Researcher: The target is a Cas4 family exonuclease from Klausavirus, possibly just one domain of it. The site combines helices, a strand and loops from both ends of the sequence, and the binder is an antibody Fv.

Target: MTTYPQPLRDLATLVVTAQHAWTTETELQASIAETLKAAGLDPTREVVLSGGLGRVDLMVGKVGVEVKIKGSWQQLTRQVMRYTHAPEIGALLVITTKAAHAQNVPVQANGKPILTVFLNGAF

Starting design: VH: QITLKESGPTLVKPTQTLTLTCTFSGFSLSTPRVYYSWIRQPPGKALEWLASIDSDDEKVNNPSLKSRLTVTKDTSKNQVVLTMTNMDPVDTATYYCARRRYDPKYGQLMEIWGQGTLVTVSS VL: DIQMTQSPSSLSTSVGDRVTITCRASQDILYSVAWYQQKPGKAPKLLIYAASTLQSGVASRFSGSGSGTDFTFTISSLQPEDVATYFCQQRFLPVETFGQGTKLEIK

Predicted complex (target, then binder):
């Protein structure tokens, strides 16, 4: 029984099944953007959200994609909760290398699904 | 070449605290994007993950055991340490440490296990 | 927690035969499954991760497939050195869980 919307699952699958080379968070974001672009999607990078709610790393349609290689799960949780208030965001995909993010970030907020991919575990 | 070796007592009495040390050779614990885990296996039974710590000292504990477990790193000694309180005969198992690193150059997983150490909990 | 239900629990077959072992996850874990080989007295050895990616140095007769909740591990032609216990593991959540194992023997 799957609880994730298919568009969110499809994006997560593309990221999980591709090879990514990086040393910085920006390089990982670029690698993910190129993966999505090669799959025929149109990712937009560094998207400023309405209402001063912040800047998401990537957008594909109404799916915001946030990439983290560091930082606390509490900070990330506050960030994704903030993003769910933006009308541009229908769902969030979080790509992380930190186990605590995958363990603790909520699976939905404000009626919007949040799928967190633990990149180290997916490999 | 990287190696891991578990060390500590092989016999522990019920209620005592177990301290196990995983010592690394050929690798610095200050290396980024590395994930260290402790896993145990009771004789003839399935593997059970206990706790993990990453290169930034972020920790995740098995929720069924979380109050009993402490995992720490000592970078100067190149060691990862597990402490488990209130040992019981059901905790008799082979205890392993493992290291997982995503290789950013090739986008490949590297995973290395120690040989394991049997810990018997008995009067 | 995500439960991994592995089957069969044991299997006895002949050298050269195709071996199939399955794992079912209690929820959708995308591709986040690993397969291990463990010989008596030894640590587990990672064979496959991300459902189908062969770890470096692992023989090509080992393979994996599946996504979502149903995963398959295959040995295309069983060799004598493949006698071992095999485990699946989910890696979707950091609270890692393993299947109960499949003991593989040669007739």
């Amino acid at each position: 029984m799957t609880t994730y919307p298919q568009p969110l699952r499809d994006l997560a699958t593309l990221v999980v099944t591709a090879q990514h080379a990086w040393t910085t968070e920006t390089e990982l974001q670029a690698s993910i953007a190129e993966t999505l672009k090669a799959a025929g999607l149109d990712p937009t990078r560094e998207v400023v959200l309405s209402g001063g709610l912040g800047r998401v790393d990537l957008m594909v349609g109404k799916v915001g994609v946030e990439v983290k290689i560091k930082g606390s799960w509490q900070q990330l949780t506050r960030q994704v909760m903030r993003y769910t208030h933006a009308p541009e965001i229908g769902a969030l995909l979080v790509i992380t290398t930190k186990a605590a993010h995958a363990q603790n970030v909520p699976v939905q907020a404000n009626g919007k699904p949040i799928l967190t991919v633990f990149l180290n575990g997916a490999f | 070449q990287i190696t891991l070796k578990e060390s500590g007592p092989t016999l522990v009495k019920p209620t005592q605290t177990l301290t196990l040390t995983c010592t690394f050779s050929g690798f610095s614990l200050s290396t980024p994007r590395v994930y260290y885990s402790w896993i145990r296996q009771p004789p003839g039974k399935a593997l059970e993950w206990l706790a993990s710590i990453d290169s930034d000292d972020e920790k995740v504990n098995n929720p069924s055991l979380k109050s009993r477990l402490t995992v720490t790193k000592d970078t100067s000694k190149n060691q990862v340490v597990l402490t488990m309180t209130n040992m019981d005969p059901v905790d008799t198992a082979t205890y392993y440490c493992a290291r997982r690193r995503y290789d950013p150059k090739y986008g490949q997983l590297m995973e290395i296990w120690g040989q394991g150490t049997l810990v018997t909990v008995s009067s | 927690d995500i439960q991994m239900t592995q089957s069969p629990s044991s299997l006895s077959t002949s050298v050269g035969d195709r071996v199939t072992i399955t794992c079912r996850a209690s929820q959708d874990i995308l591709y986040s499954v690993a397969w291990y080989q463990q010989k008596p007295g030894k640590a587990p050895k990672l064979l496959i991760y991300a459902a189908s990616t062969l770890q470096s140095g692992v023989a090509s007769r080992f393979s994996g497939s599946g996504s979502g909740t149903d995963f398959t591990f295959t040995i295309s032609s069983l060799q004598p050195e493949d006698v071992a216990t095999y485990f699946c593991q989910q890696r979707f959540l950091p609270v890692e869980t393993f299947g109960q194992g499949t003991k593989l023997e040669i007739k």

Modeller: Everything said here about structures and binding comes from computational prediction, not measurement. H: and L: mark the binder's heavy and light chains, and target residues have no prefix. Numbering is sequential along each chain.

Researcher: Each trial is compared with the best design so far, the template. Is H:P104N an improvement or a regression over the start?

Modeller: Neither; it is predicted to perform on par. The proline in CDR-H3 only grazes A21 and W22, while asparagine rests against W22 and hydrogen-bonds to its backbone. Taking a polar group out of water may offset that gain. The template stays.

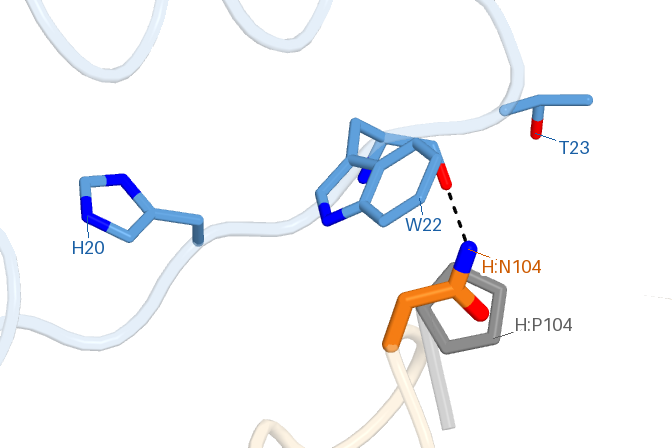
H:P104N beside target H20, W22 and T23, with the old side chain gray, the new one orange and target residues blue. Only one of the repeated predictions is pictured each time, with dashes for its possible hydrogen bonds; the text follows the consensus of the predictions, so the two can differ.

Researcher: Consider L:V95L. Does it raise, lower or preserve binding?

Modeller: It preserves predicted binding. Either side chain at this CDR-L3 position only brushes Q103. Elsewhere, H:Y106 gains a backbone hydrogen bond to Q19, while L:Y31 loses its packing with T17 and L:F92 with Y4. Valine is retained.

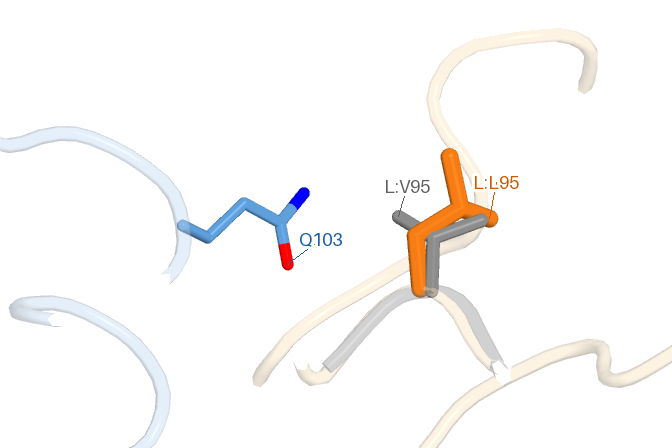
L:V95L beside target Q103.

Researcher: Does H:D56E compromise recognition of the target?

Modeller: No, modelled recognition is unaffected. Both acids form a salt bridge from CDR-H2 to K98, so the pairing seems to tolerate the extra length. H:E58 picks up A100 and L:P94 picks up F118, while H:V60 leaves Q103. The replacement is not carried forward.

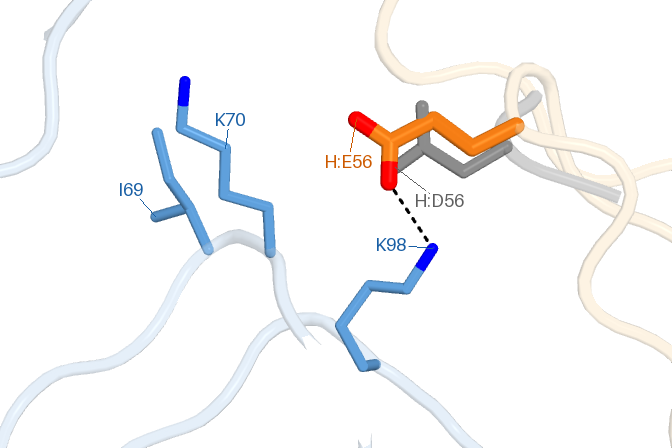
H:D56E with target I69, K70 and K98.

Researcher: Is L:Y49K bad news for binding?

Modeller: Neither good nor bad, by prediction. Tyrosine and lysine both lack a steady target contact at this framework position, which may explain the tolerance. H:L109 gains contact with N120, and H:V60 loses Q103. The template is unchanged.

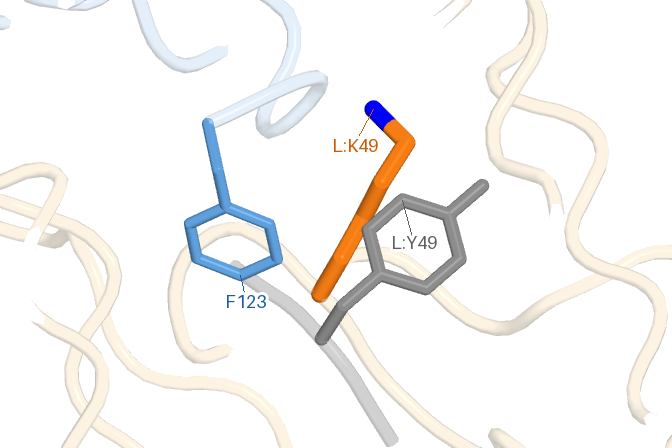
L:Y49K with target F123.

Researcher: Is H:E58D a neutral change as far as binding goes?

Modeller: No, it is predicted to be beneficial. Glutamate in CDR-H2 lies against K98. Aspartate keeps that contact and adds hydrogen bonds to the backbone of A99 and A100. Being one carbon shorter probably places its carboxylate where the backbone amides can donate to it. H:E58D enters the template.

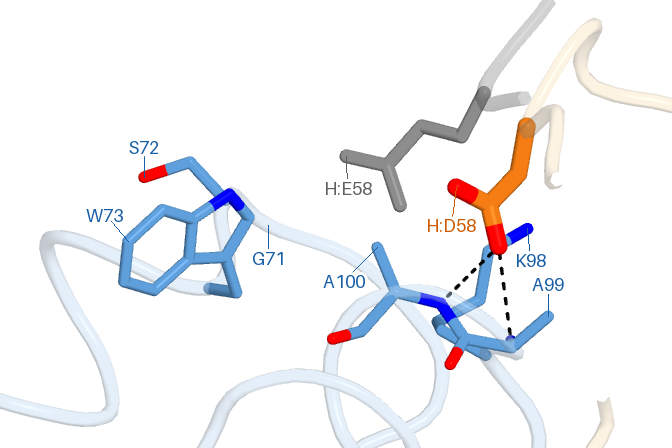
H:E58D with target residues including K98, A99 and A100.

Researcher: Would L:D28P count as an affinity-maturing change?

Modeller: No, it erodes predicted affinity. The CDR-L1 aspartate packs against R9, in a target helix, and forms a salt bridge with it. Proline gives up both and merely skims T2. The lost charge pairing is a likely cause, though proline may also constrain the loop. Aspartate stays.

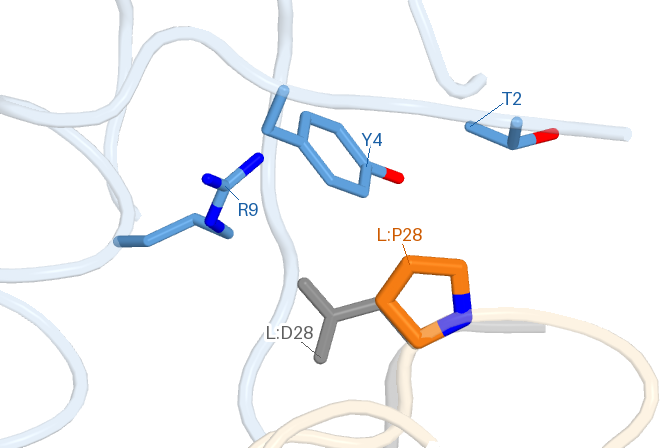
L:D28P with target T2, Y4 and R9.

Researcher: Is L:L30D an improvement or a regression over the template?

Modeller: A large predicted regression. This CDR-L1 leucine lies against R9. With aspartate, the binder cannot be placed on the target with confidence, so there are no new contacts to interpret. An acid near arginine looks attractive, but arginine also has a hydrocarbon stem, and this spot may need nonpolar packing. Leucine remains.

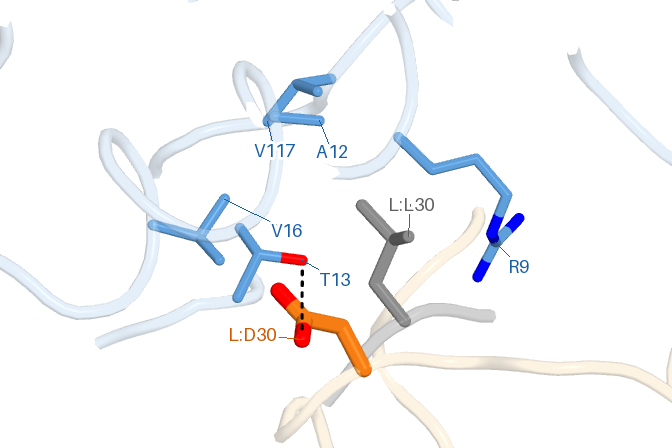
L:L30D with target R9, A12, T13, V16 and V117.

Researcher: Consider L:R91H. Does it raise, lower or preserve binding?

Modeller: It lowers computed binding. Arginine in CDR-L3 sits against G121 and hydrogen-bonds to the backbone of F123. Histidine packs against F123 without that bond, probably because it lacks the reach. L:A34 also gains contact with F123, while H:Y102 loses it. The template keeps arginine.

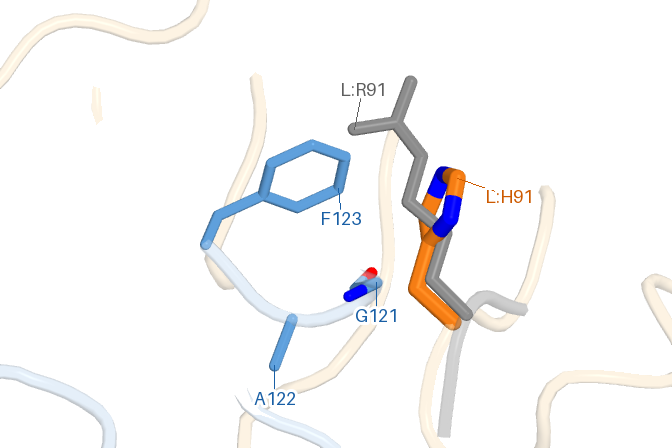
L:R91H with target G121, A122 and F123.

Researcher: Does L:L30Q compromise recognition?

Modeller: Yes, predicted recognition suffers. Glutamine keeps leucine's contact with R9, reaches L115 and hydrogen-bonds to T13, so the contacts alone do not explain the decline. Together with the aspartate result, it suggests that this position prefers a hydrophobic side chain, and that a hydrogen bond need not repay the cost of burying a polar group. Leucine stays.

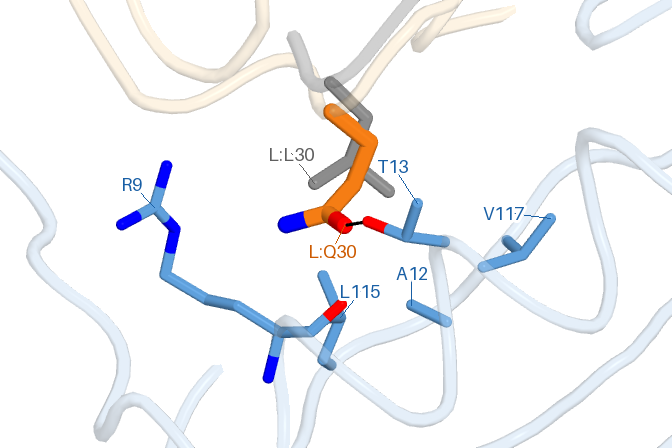
L:L30Q with target residues including R9, T13 and L115.

Researcher: Is L:Y31I bad news for binding?

Modeller: No, the prediction is good news. Tyrosine in CDR-L1 lies over T13 and T17, whereas isoleucine covers T13 and V16. Trading a threonine partner for valine plausibly gives the compact, branched side chain a better hydrophobic fit on this helix. L:Y31I joins H:E58D in the template.

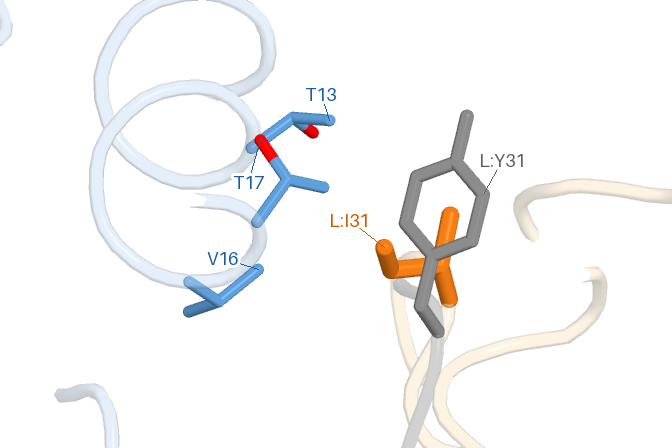
L:Y31I with target T13, V16 and T17.

Researcher: Is L:R91D a neutral change?

Modeller: No, it is predicted to be severely detrimental. Aspartate contacts and hydrogen-bonds to N120, but arginine's packing with G121 and bond to the F123 backbone disappear. H:P104 also loses A21, and L:Y49 loses F123. Since histidine falls short too, the position seems to want a long, positively charged donor. The replacement is dropped.

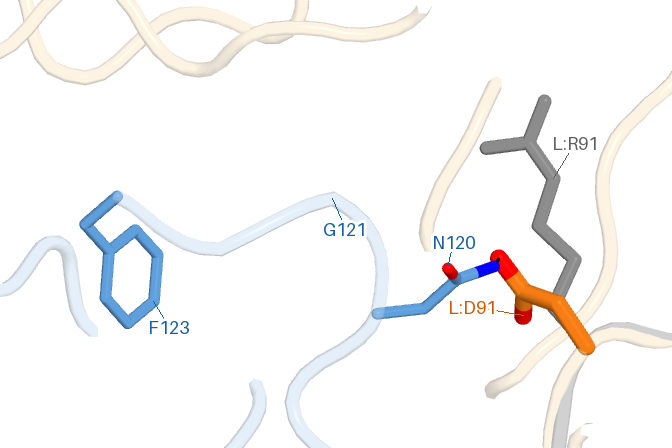
L:R91D with target N120, G121 and F123.

Researcher: Would L:S32L count as an affinity-maturing change?

Modeller: Yes, it improves predicted affinity. The small CDR-L1 serine hardly reaches G121 and A122. Leucine packs against both V16 and A122, apparently filling a nonpolar space between residues far apart in the target sequence. In addition, H:R100 gains contact with F123 and H:Y102 with H20. L:S32L is carried forward.

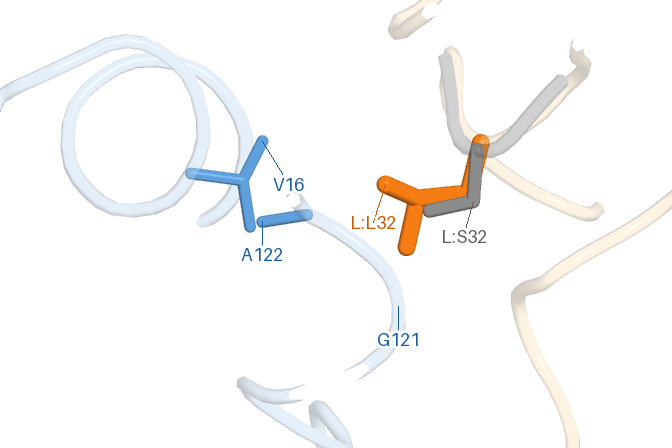
L:S32L with target V16, G121 and A122.

Researcher: Is H:L109Y an improvement or a regression?

Modeller: Neither; its modelled binding is about level. Tyrosine keeps this CDR-H3 leucine's contact with F123 and adds packing and a hydrogen bond with Q19. However, H:Y102 loses its bond to the H20 backbone and its packing with H20 and F123. The gains and losses may cancel, and the template keeps leucine.

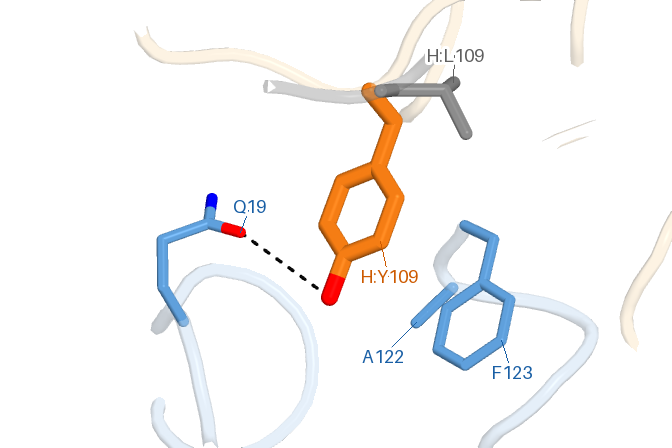
H:L109Y with target Q19, A122 and F123.

Researcher: Consider H:R100K. Does it raise, lower or preserve binding?

Modeller: It is expected to preserve it. Arginine in CDR-H3 hydrogen-bonds to the N120 backbone and leans on F123, while lysine makes only glancing contact with either. H:Y102 also loses packing with Q19 and H20. The charge is conserved, but the contacts do not explain why these losses cost so little. Arginine stays.

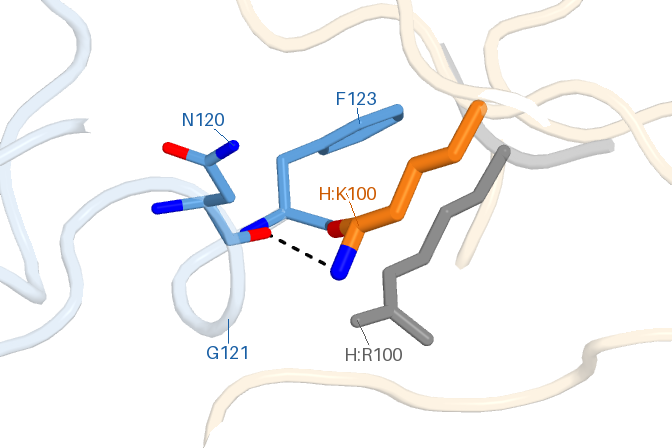
H:R100K with target N120, G121 and F123.

Researcher: Does H:Y102F compromise recognition?

Modeller: No, predicted recognition is about the same. This CDR-H3 tyrosine contacts Q19, H20, W22 and F123 and hydrogen-bonds to the H20 backbone. Phenylalanine retains only Q19 and F123, which suggests that the hydroxyl is dispensable. The template is unchanged.

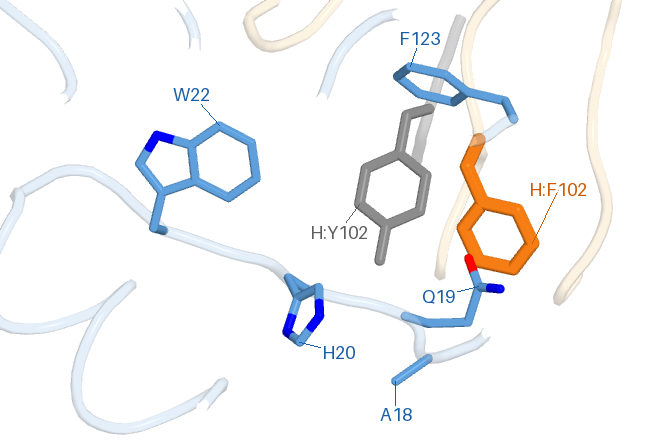
H:Y102F with target residues including Q19, H20, W22 and F123.

Researcher: Which design is best overall?

Modeller: The one carrying H:E58D/L:Y31I/L:S32L. It is predicted to bind far better than the start, and its interface is modelled with confidence.

Final design: VH: QITLKESGPTLVKPTQTLTLTCTFSGFSLSTPRVYYSWIRQPPGKALEWLASIDSDDDKVNNPSLKSRLTVTKDTSKNQVVLTMTNMDPVDTATYYCARRRYDPKYGQLMEIWGQGTLVTVSS VL: DIQMTQSPSSLSTSVGDRVTITCRASQDILILVAWYQQKPGKAPKLLIYAASTLQSGVASRFSGSGSGTDFTFTISSLQPEDVATYFCQQRFLPVETFGQGTKLEIK

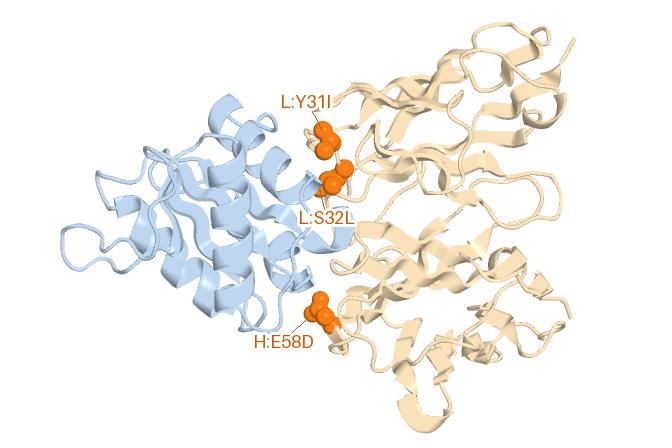
The whole final complex, with the target pale blue, the binder pale orange and the side chains that differ from the start as orange spheres.

Researcher: What does this target want from a binder?

Modeller: The predictions favor hydrophobic CDR-L1 side chains along the helix bearing R9, T13 and V16: leucine at L:30, isoleucine at L:31 and leucine at L:32, which also reaches A122. They also favor well-placed charged groups, with aspartate at L:28 pairing with R9, the short aspartate at H:58 meeting K98 and the A99 backbone, and arginine at L:91 reaching the F123 backbone.

Around these, H:R33 contacts W22, while H:Y35, L:F92 and L:P94 cover the strand at L115 and F118, though no trial varies them. CDR-H3 meets the loop around H20 and W22, along with F123, and tolerates the replacements tried without gaining from them.

The predictions argue against polar or acidic side chains at L:30, proline in place of the acid at L:28, and shorter replacements at L:91, above all an acidic one.